Side-chain recognition between a minibinder and an OmpR/PhoB-type domain

The target, an OmpR/PhoB-type domain-containing protein from Bacillota: MKELLARIRAMTRETTAGQDSILRVGNVRLNRATNELSSPDGSFHLTNKEFQMMEYLMSHPKHLISTERFMEKIWGFDSKAEINVVWVYISYLRKKLEALDADVQIKAARNAGYFLEVKA

The starting binder, 90 residues long: SNEEKRKKKLRKKIRKIMREIAPIFQEILAYNVVHEEEFKLIEELLKLIEILEENPNLSIEELKELIKKLKELKKRVEELLKKIKEEANQ

Predicted starting complex, target first:
């Protein structure tokens, strides 16, 4: 039942260490140390799942990431969710990117997955 | 008991409706257009899920009310998809 909400609320933050704490694609920056997504127009603190998904997208710009790959990478398949939740986080991230006046967008490839690209 | 059997059946129906809503949202996202109504509908869905999860002793009448609300939400998500399809055809 309800693994969706439990996974959204209960997941602990996962941190990736590296020499550069900032990912940049287009006019958008993601601070790995603070989970802050920003542009010249503002910033948002991302929840754990939002951060992990945005980091994955920004680490592989233009590369299609399947819904299954998101679930494997971020939920680890030990989730008991009966409902794929990737679309929830995609919707939230798109709203935040629009609010940041971002020059990047998350595109859906019908029945396949999502990828990040710089707008034309 | 018959009451517990009925509650189990109602909870199974709730999960079925939730599984029917997800692919409609996925289709909406495939149009690659951001609609503000989309976020309102997601928020409403999460609130209904929260009610179900935080209240393990819901009565049969309360479970039936959740089903009614989920069916109404599903129709509104379907209407949003229809609106998006119409906009894409212009």
């Amino acid at each position: 039942m309800k693994e969706l909400l439990a996974r959204i609320r209960a997941m602990t933050r996962e941190t990736t260490a590296g020499q550069d704490s900032i990912l940049r694609v287009g006019n958008v920056r993601l601070n790995r140390a603070t989970n802050e997504l920003s542009s010249p127009d503002g910033s948002f603190h991302l929840t754990n799942k939002e951060f992990q998904m945005m980091e994955y997208l920004m680490s592989h710009p233009k590369h299609l990431i399947s819904t299954e790959r998101f679930m494997e990478k971020i939920w680890g398949f030990d989730s008991k969710a009966e409902i794929n939740v990737v679309w929830v986080y995609i919707s939230y991230l798109r709203k935040k990117l629009e609010a940041l006046d971002a020059d990047v967008q998350i595109k859906a490839a019908r029945n396949a997955g999502y990828f990040l690209e710089v707008k034309a | 008991s018959n009451e517990e059997k009925r509650k189990k059946k109602l909870r199974k129906k709730i999960r079925k409706i939730m599984r029917e809503i997800a692919p409609i949202f996925q289709e909406i996202l495939a149009y690659n257009v951001v609609h503000e109504e989309e976020f309102k509908l997601i928020e409403e869905l999460l609130k209904l899920i929260e009610i179900l999860e935080e209240n393990p002793n819901l009565s049969i009448e309360e479970l039936k009310e959740l089903i009614k609300k989920l069916k109404e939400l599903k129709k509104r998500v379907e209407e949003l998809l229809k609106k998006i399809k119409e906009e894409a055809n212009q």

The site centred on a target helix bearing Trp87, Val88, Ser91, Tyr92, Arg94, Lys95 and Glu98, flanked by loop residues Glu82, Ile83 and Arg110 and strand residues Ala108 and Tyr114. The binder met it with helices 1 and 2 and their connecting loop. All structures and effects on binding here were computed, so they are plausible estimates and not measurements.

Every mutation was made in the binder. Each variant was built on and compared with the incumbent, the best design up to then.

1. Leu29 to Ala with Glu53 to Arg left predicted affinity about the same, and neither was kept. In helix 1, Leu29 had packed against target Trp87, Ser91, Arg94 and Tyr114, whereas alanine retained only the backbone hydrogen bond to Arg94. New packing by binder Phe39 on target Tyr92 and binder Ile42 on target Val88 may have compensated. Position 53, in helix 2, had no stable contact.

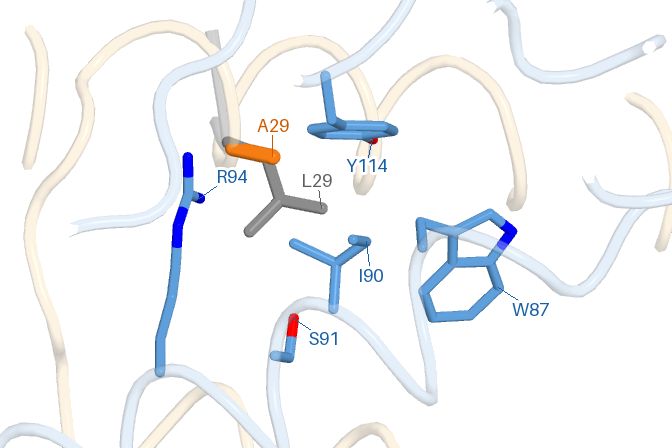
Leu29 to Ala near target Trp87, Ser91, Arg94 and Tyr114, with the old side chain gray, the new one orange and target residues blue. Only one of the repeated predictions is pictured each time, with dashes for its possible hydrogen bonds; some don't hold up in repeat predictions, and the text doesn't count them.

2. Leu29 to Ala with Glu50 to Gln gave a predicted loss. The complex could not be modelled reliably, and Glu50, in helix 2, had made no lasting contact. Since the same alanine was tolerated in variant 1, lost leucine packing was at most a partial explanation.

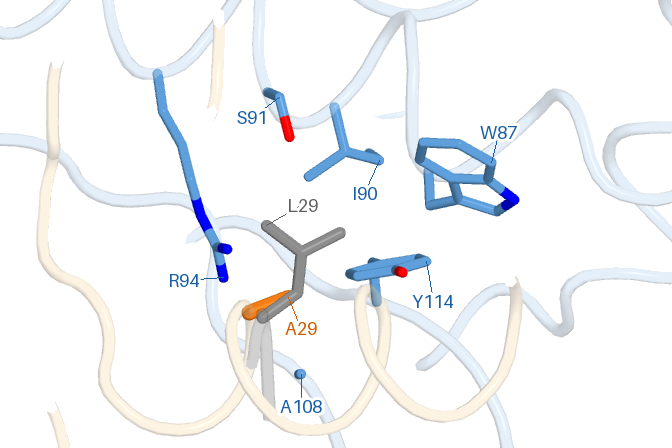
Leu29 to Ala near target Trp87, Arg94, Ala108 and Tyr114.

3. Leu29 to Phe with Glu50 to Trp was expected to reduce affinity. Again the binding arrangement was uncertain. A rigid ring may have fitted poorly in leucine's place, but the tryptophan could also have been responsible.

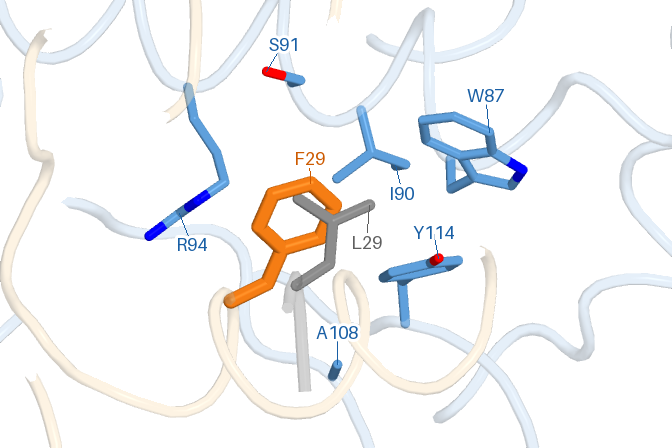
Leu29 to Phe near target Trp87, Ser91, Arg94 and Tyr114.

4. Glu27 to Ser with Val34 to Leu had no clear predicted effect, and the starting design remained the incumbent. In the loop, leucine reached target Arg94 as well as valine's partner, Glu98. Possibly offsetting this, position 27 in helix 1 gave up a glancing contact with target Arg110, and binder Leu29 left target Ser91.

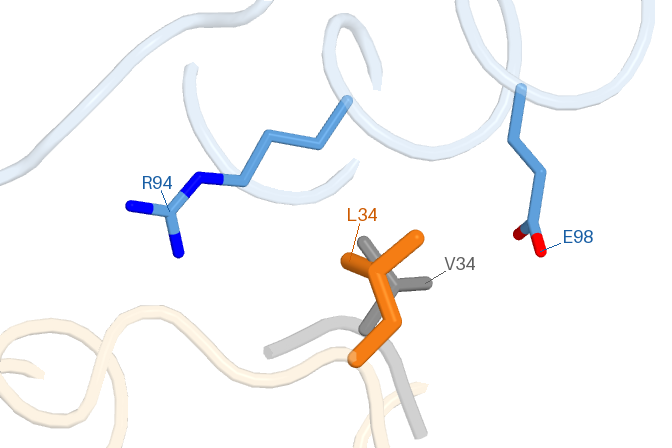
Val34 to Leu beside target Arg94 and Glu98.

5. Arg15 to Ile with Ala30 to Phe, both in helix 1, was predicted to bind more tightly and became the incumbent. Isoleucine packed against target Glu82, where arginine had found no steady partner. Phenylalanine kept alanine's contact with target Arg110, and an aromatic face generally suits an arginine side chain. Binder Arg19 gained a hydrogen bond to the target Glu82 backbone and helix 2 added packing, though binder Asn32 lost its bond to target Ala108. Neither mutation could be credited alone.

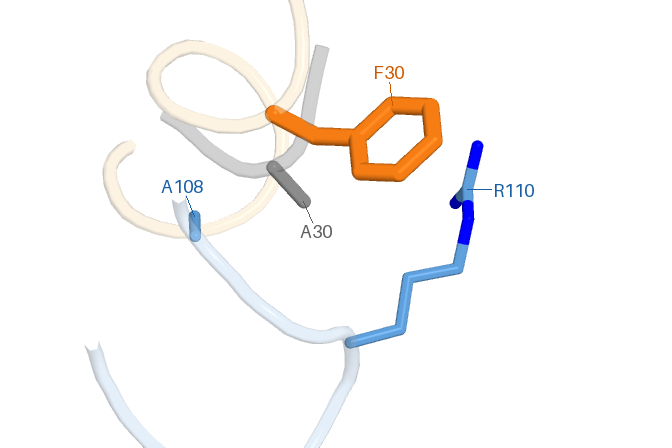
Ala30 to Phe beside target Ala108 and Arg110.

6. Leu29 to Asp with Glu53 to Ala produced a large predicted loss and no dependable model of the complex. Leu29 had by now also packed against target Ile90, while Glu53 still lacked a partner. The likelier cause was the cost of burying a carboxylate in a largely nonpolar niche.

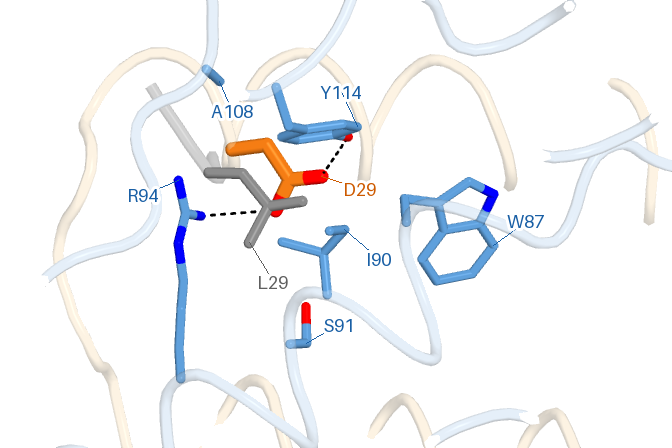
Leu29 to Asp near target Trp87, Ile90, Arg94 and Tyr114.

7. For Phe25 to Trp with Phe39 to Asn, the predicted effect was negative. Tryptophan, in helix 1, stayed on target Trp87 and added a hydrogen bond to target Ser91. In helix 2, Phe39 had covered target Ser91, Tyr92 and Lys95, but asparagine reached only Lys95. Binder Glu38 and Glu43 also lost hydrogen bonds to target Ser91 and Tyr92, respectively. These losses apparently outweighed the new bond.

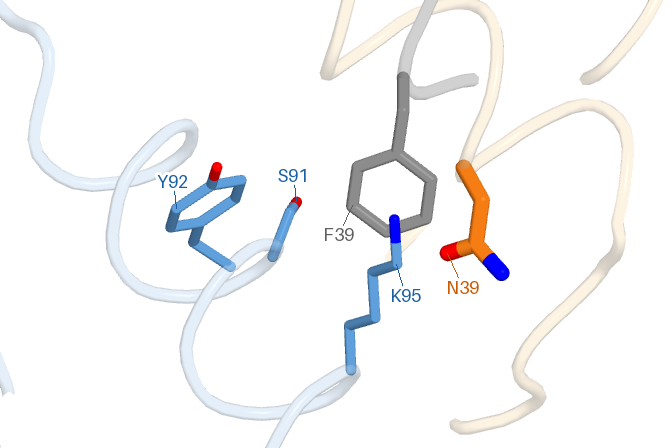
Phe39 to Asn beside target Ser91, Tyr92 and Lys95.

8. Phe39 to Gln with Leu46 to Gln, both in helix 2, was predicted to bind more weakly. Gln39 hydrogen-bonded to the side chain and backbone of target Ser91 and still touched Lys95, but the ring's packing on Tyr92 disappeared, as did binder Glu43's bond to that tyrosine. Gln46 met target Val88 as leucine had, but with a polar group. Amides seemed poor substitutes for nonpolar cover here.

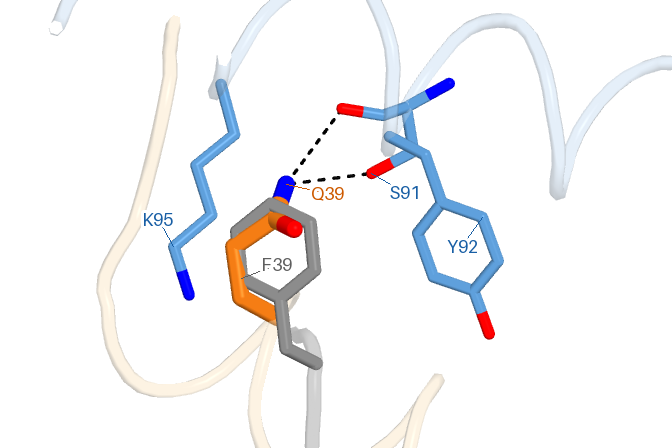
Phe39 to Gln beside target Ser91, Tyr92 and Lys95.

9. Val34 to Ile with Lys83 to Glu was expected to enhance affinity, and both were carried forward. Isoleucine extended the loop's packing from target Glu98 to Arg94, presumably along their aliphatic stems. Binder position 83, in helix 3, made no stable contact before or after. Leucine had reached the same pair without a net predicted gain in variant 4, so isoleucine's shape or the accompanying mutations may have mattered.

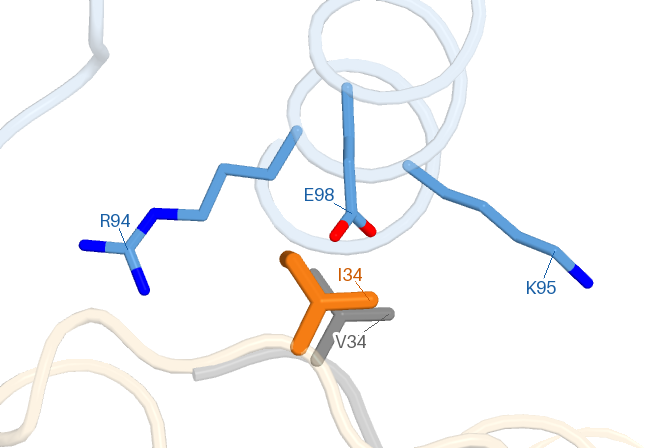
Val34 to Ile beside target Arg94, Lys95 and Glu98.

10. Phe25 to His with Asn32 to Ser brought a predicted loss. Histidine still lay against target Trp87, though with a smaller, more polar ring. In the loop, Asn32 had hydrogen-bonded to target Arg94 and Gln105, whereas the shorter serine only grazed Arg94 and Lys107. Either change could have been costly.

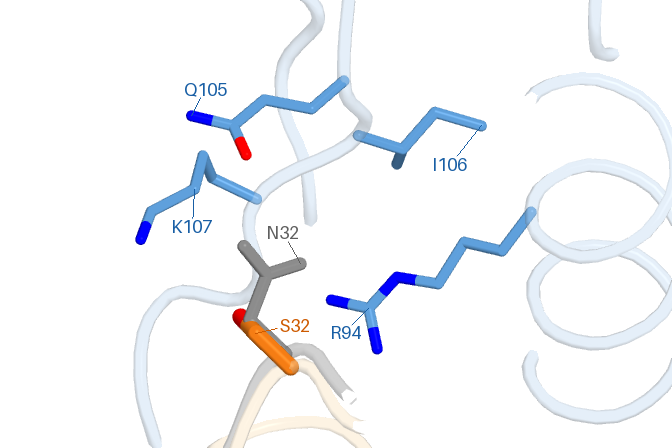
Asn32 to Ser near target Arg94, Gln105 and Lys107.

11. Gln26 to Lys, alone in helix 1, was expected to reduce affinity sharply. Both side chains packed against target Trp87, so the contacts offered no explanation. An added positive charge may have been unwelcome near the target's basic residues.

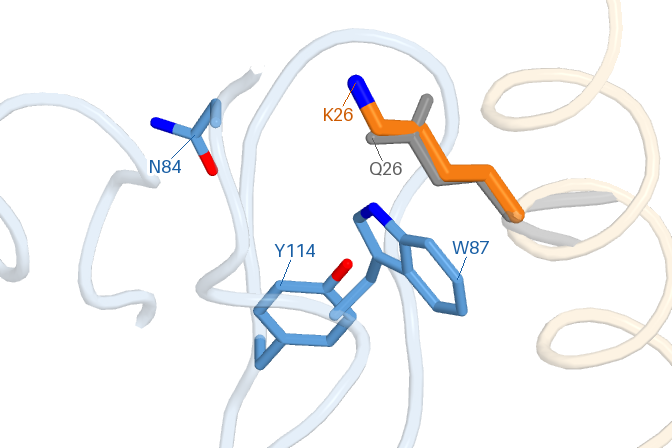
Gln26 to Lys near target Asn84, Trp87 and Tyr114.

12. Glu27 to Asp with Glu36 to Lys was predicted to bind far more weakly. Aspartate preserved the salt bridge that Glu27 had by then formed with target Arg110. At the start of helix 2, however, lysine abolished Glu36's salt bridge with target Lys95. Replacing an attraction with a like charge was the more probable cause.

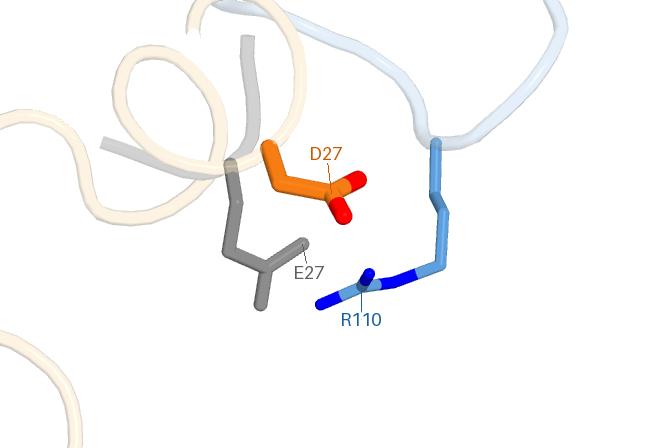
Glu27 to Asp beside target Arg110.

13. Arg19 to Phe with Phe30 to Leu had a negative predicted effect. Phe19 packed against target Glu82 and Ile83 but could not supply arginine's hydrogen bond to the Glu82 backbone. Leu30 touched target Ala108 as well as Arg110, while binder Asn32 lost its bond to target Arg94. The extra packing apparently did not repay the loss of polar contacts or of the ring at position 30.

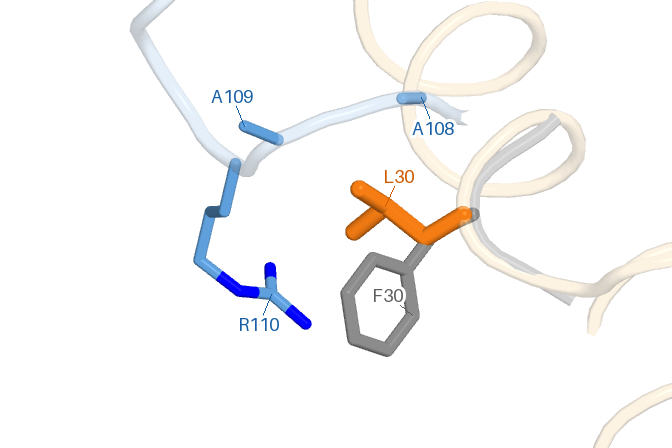
Phe30 to Leu beside target Ala108, Ala109 and Arg110.

14. Phe25 to Ile with Glu38 to Met led to a large predicted loss. No trustworthy arrangement emerged, so the cause remained uncertain. The pair removed both an aromatic partner for target Trp87 and the helix 2 carboxylate that had hydrogen-bonded to target Ser91.

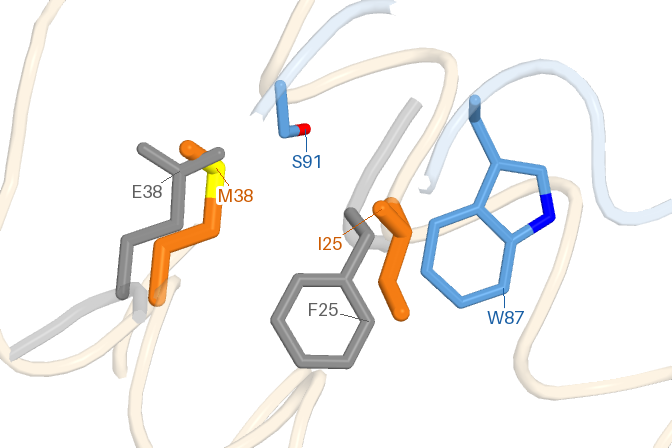
Phe25 to Ile and Glu38 to Met near target Trp87 and Ser91.

15. Pro23 to Ala gave a large predicted gain and became the incumbent. Neither residue made steady contact with the target, and binder Asn32 even lost its hydrogen bond to target Arg94. The benefit was probably structural. Proline lacks the amide hydrogen needed within a helix, so alanine may have steadied the stretch of helix 1 that presented Ala22, Phe25 and Gln26 to target Trp87.

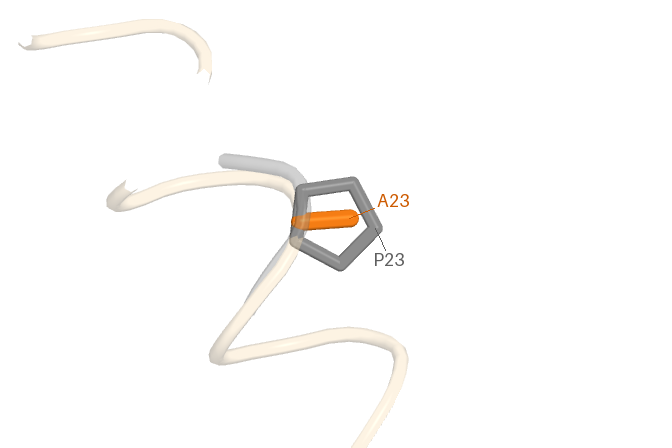
Pro23 to Ala, with no target residue close enough to be drawn.

16. Tyr31 to Glu with Ile42 to Met was expected to reduce affinity greatly. In helix 2, methionine kept isoleucine's contacts with target Trp87, Val88 and Tyr92 and added Ser91. In the loop, position 31 lost its backbone hydrogen bond to target Arg94, and binder Ile34 slipped off the same arginine. Since glutamate has the same backbone groups as tyrosine, this suggested that the loop had shifted.

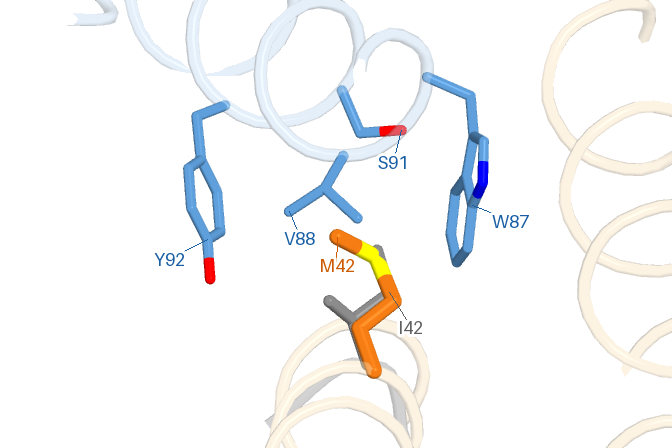
Ile42 to Met among target Trp87, Val88, Ser91 and Tyr92.

17. With Gln26 to Leu alone, the predicted effect was strongly negative. Leucine still packed against target Trp87, leaving the result unexplained by contacts. Because leucine is neutral, charge could not account for both this outcome and that of variant 11.

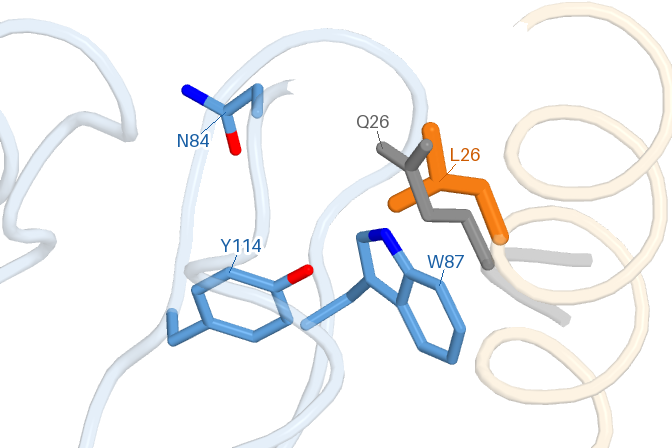
Gln26 to Leu near target Asn84, Trp87 and Tyr114.

18. Ile15 to Val with Gln26 to Val was predicted to bind about as well as the incumbent and was not adopted. Val15 stayed on target Glu82 and Val26 on target Trp87, although binder Arg19 lost a salt bridge with Glu82. Glutamine's amide thus seemed dispensable in this pairing, and side-chain shape may have mattered more than polarity.

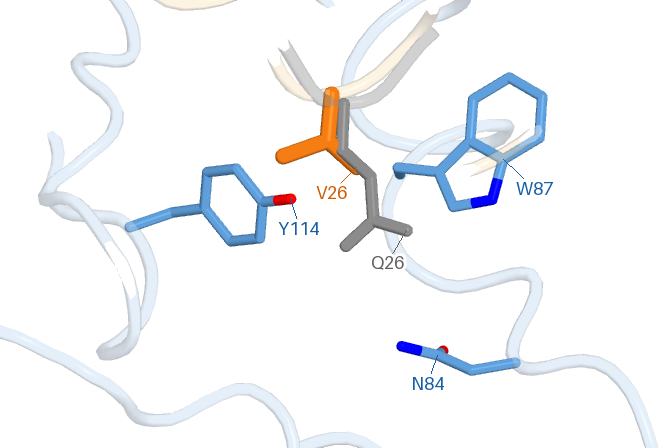
Gln26 to Val near target Asn84, Trp87 and Tyr114.

The best design was variant 15, predicted to bind far more tightly than the start through a confidently modelled interface. It carried Arg15 to Ile, Pro23 to Ala, Ala30 to Phe, Val34 to Ile and Lys83 to Glu.

Its sequence: SNEEKRKKKLRKKIIKIMREIAAIFQEILFYNVIHEEEFKLIEELLKLIEILEENPNLSIEELKELIKKLKELKKRVEELLKEIKEEANQ

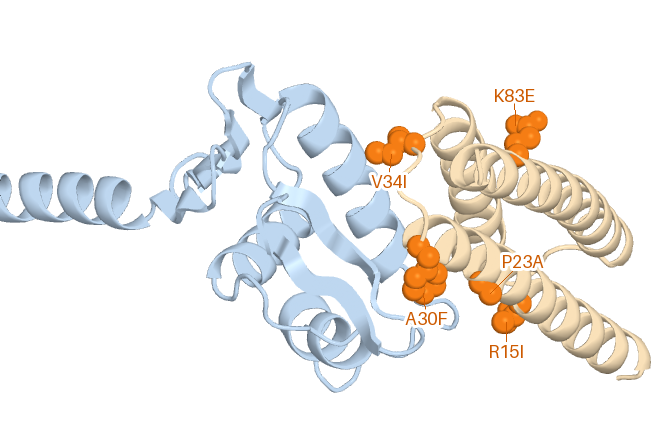
The final complex, with the target pale blue, the binder pale orange and side chains that differ from the start as orange spheres.

The predictions favored largely nonpolar cover for the target helix. Binder Phe25, Leu29, Ile42 and Leu45 surrounded target Trp87, with glutamine, or possibly valine, at position 26. Binder Phe39 spanned target Ser91, Tyr92 and Lys95. At the edges, the favored design placed Ile15 on target Glu82, Phe30 on target Ala108 to Arg110, and Ile34 on target Arg94 and Glu98. Charges were complementary, pairing binder Arg19, Glu27 and Glu36 with target Glu82, Arg110 and Lys95, respectively, while the binder backbone at positions 29 and 31 held target Arg94.

The clearest things to avoid, each isolated by a single mutation, were proline at binder position 23 and lysine or leucine at 26. With less certainty, since they came from paired mutations, the predictions also disfavored aspartate at 29, glutamate at 31, lysine at 36, amides at 39 and replacement of Phe25.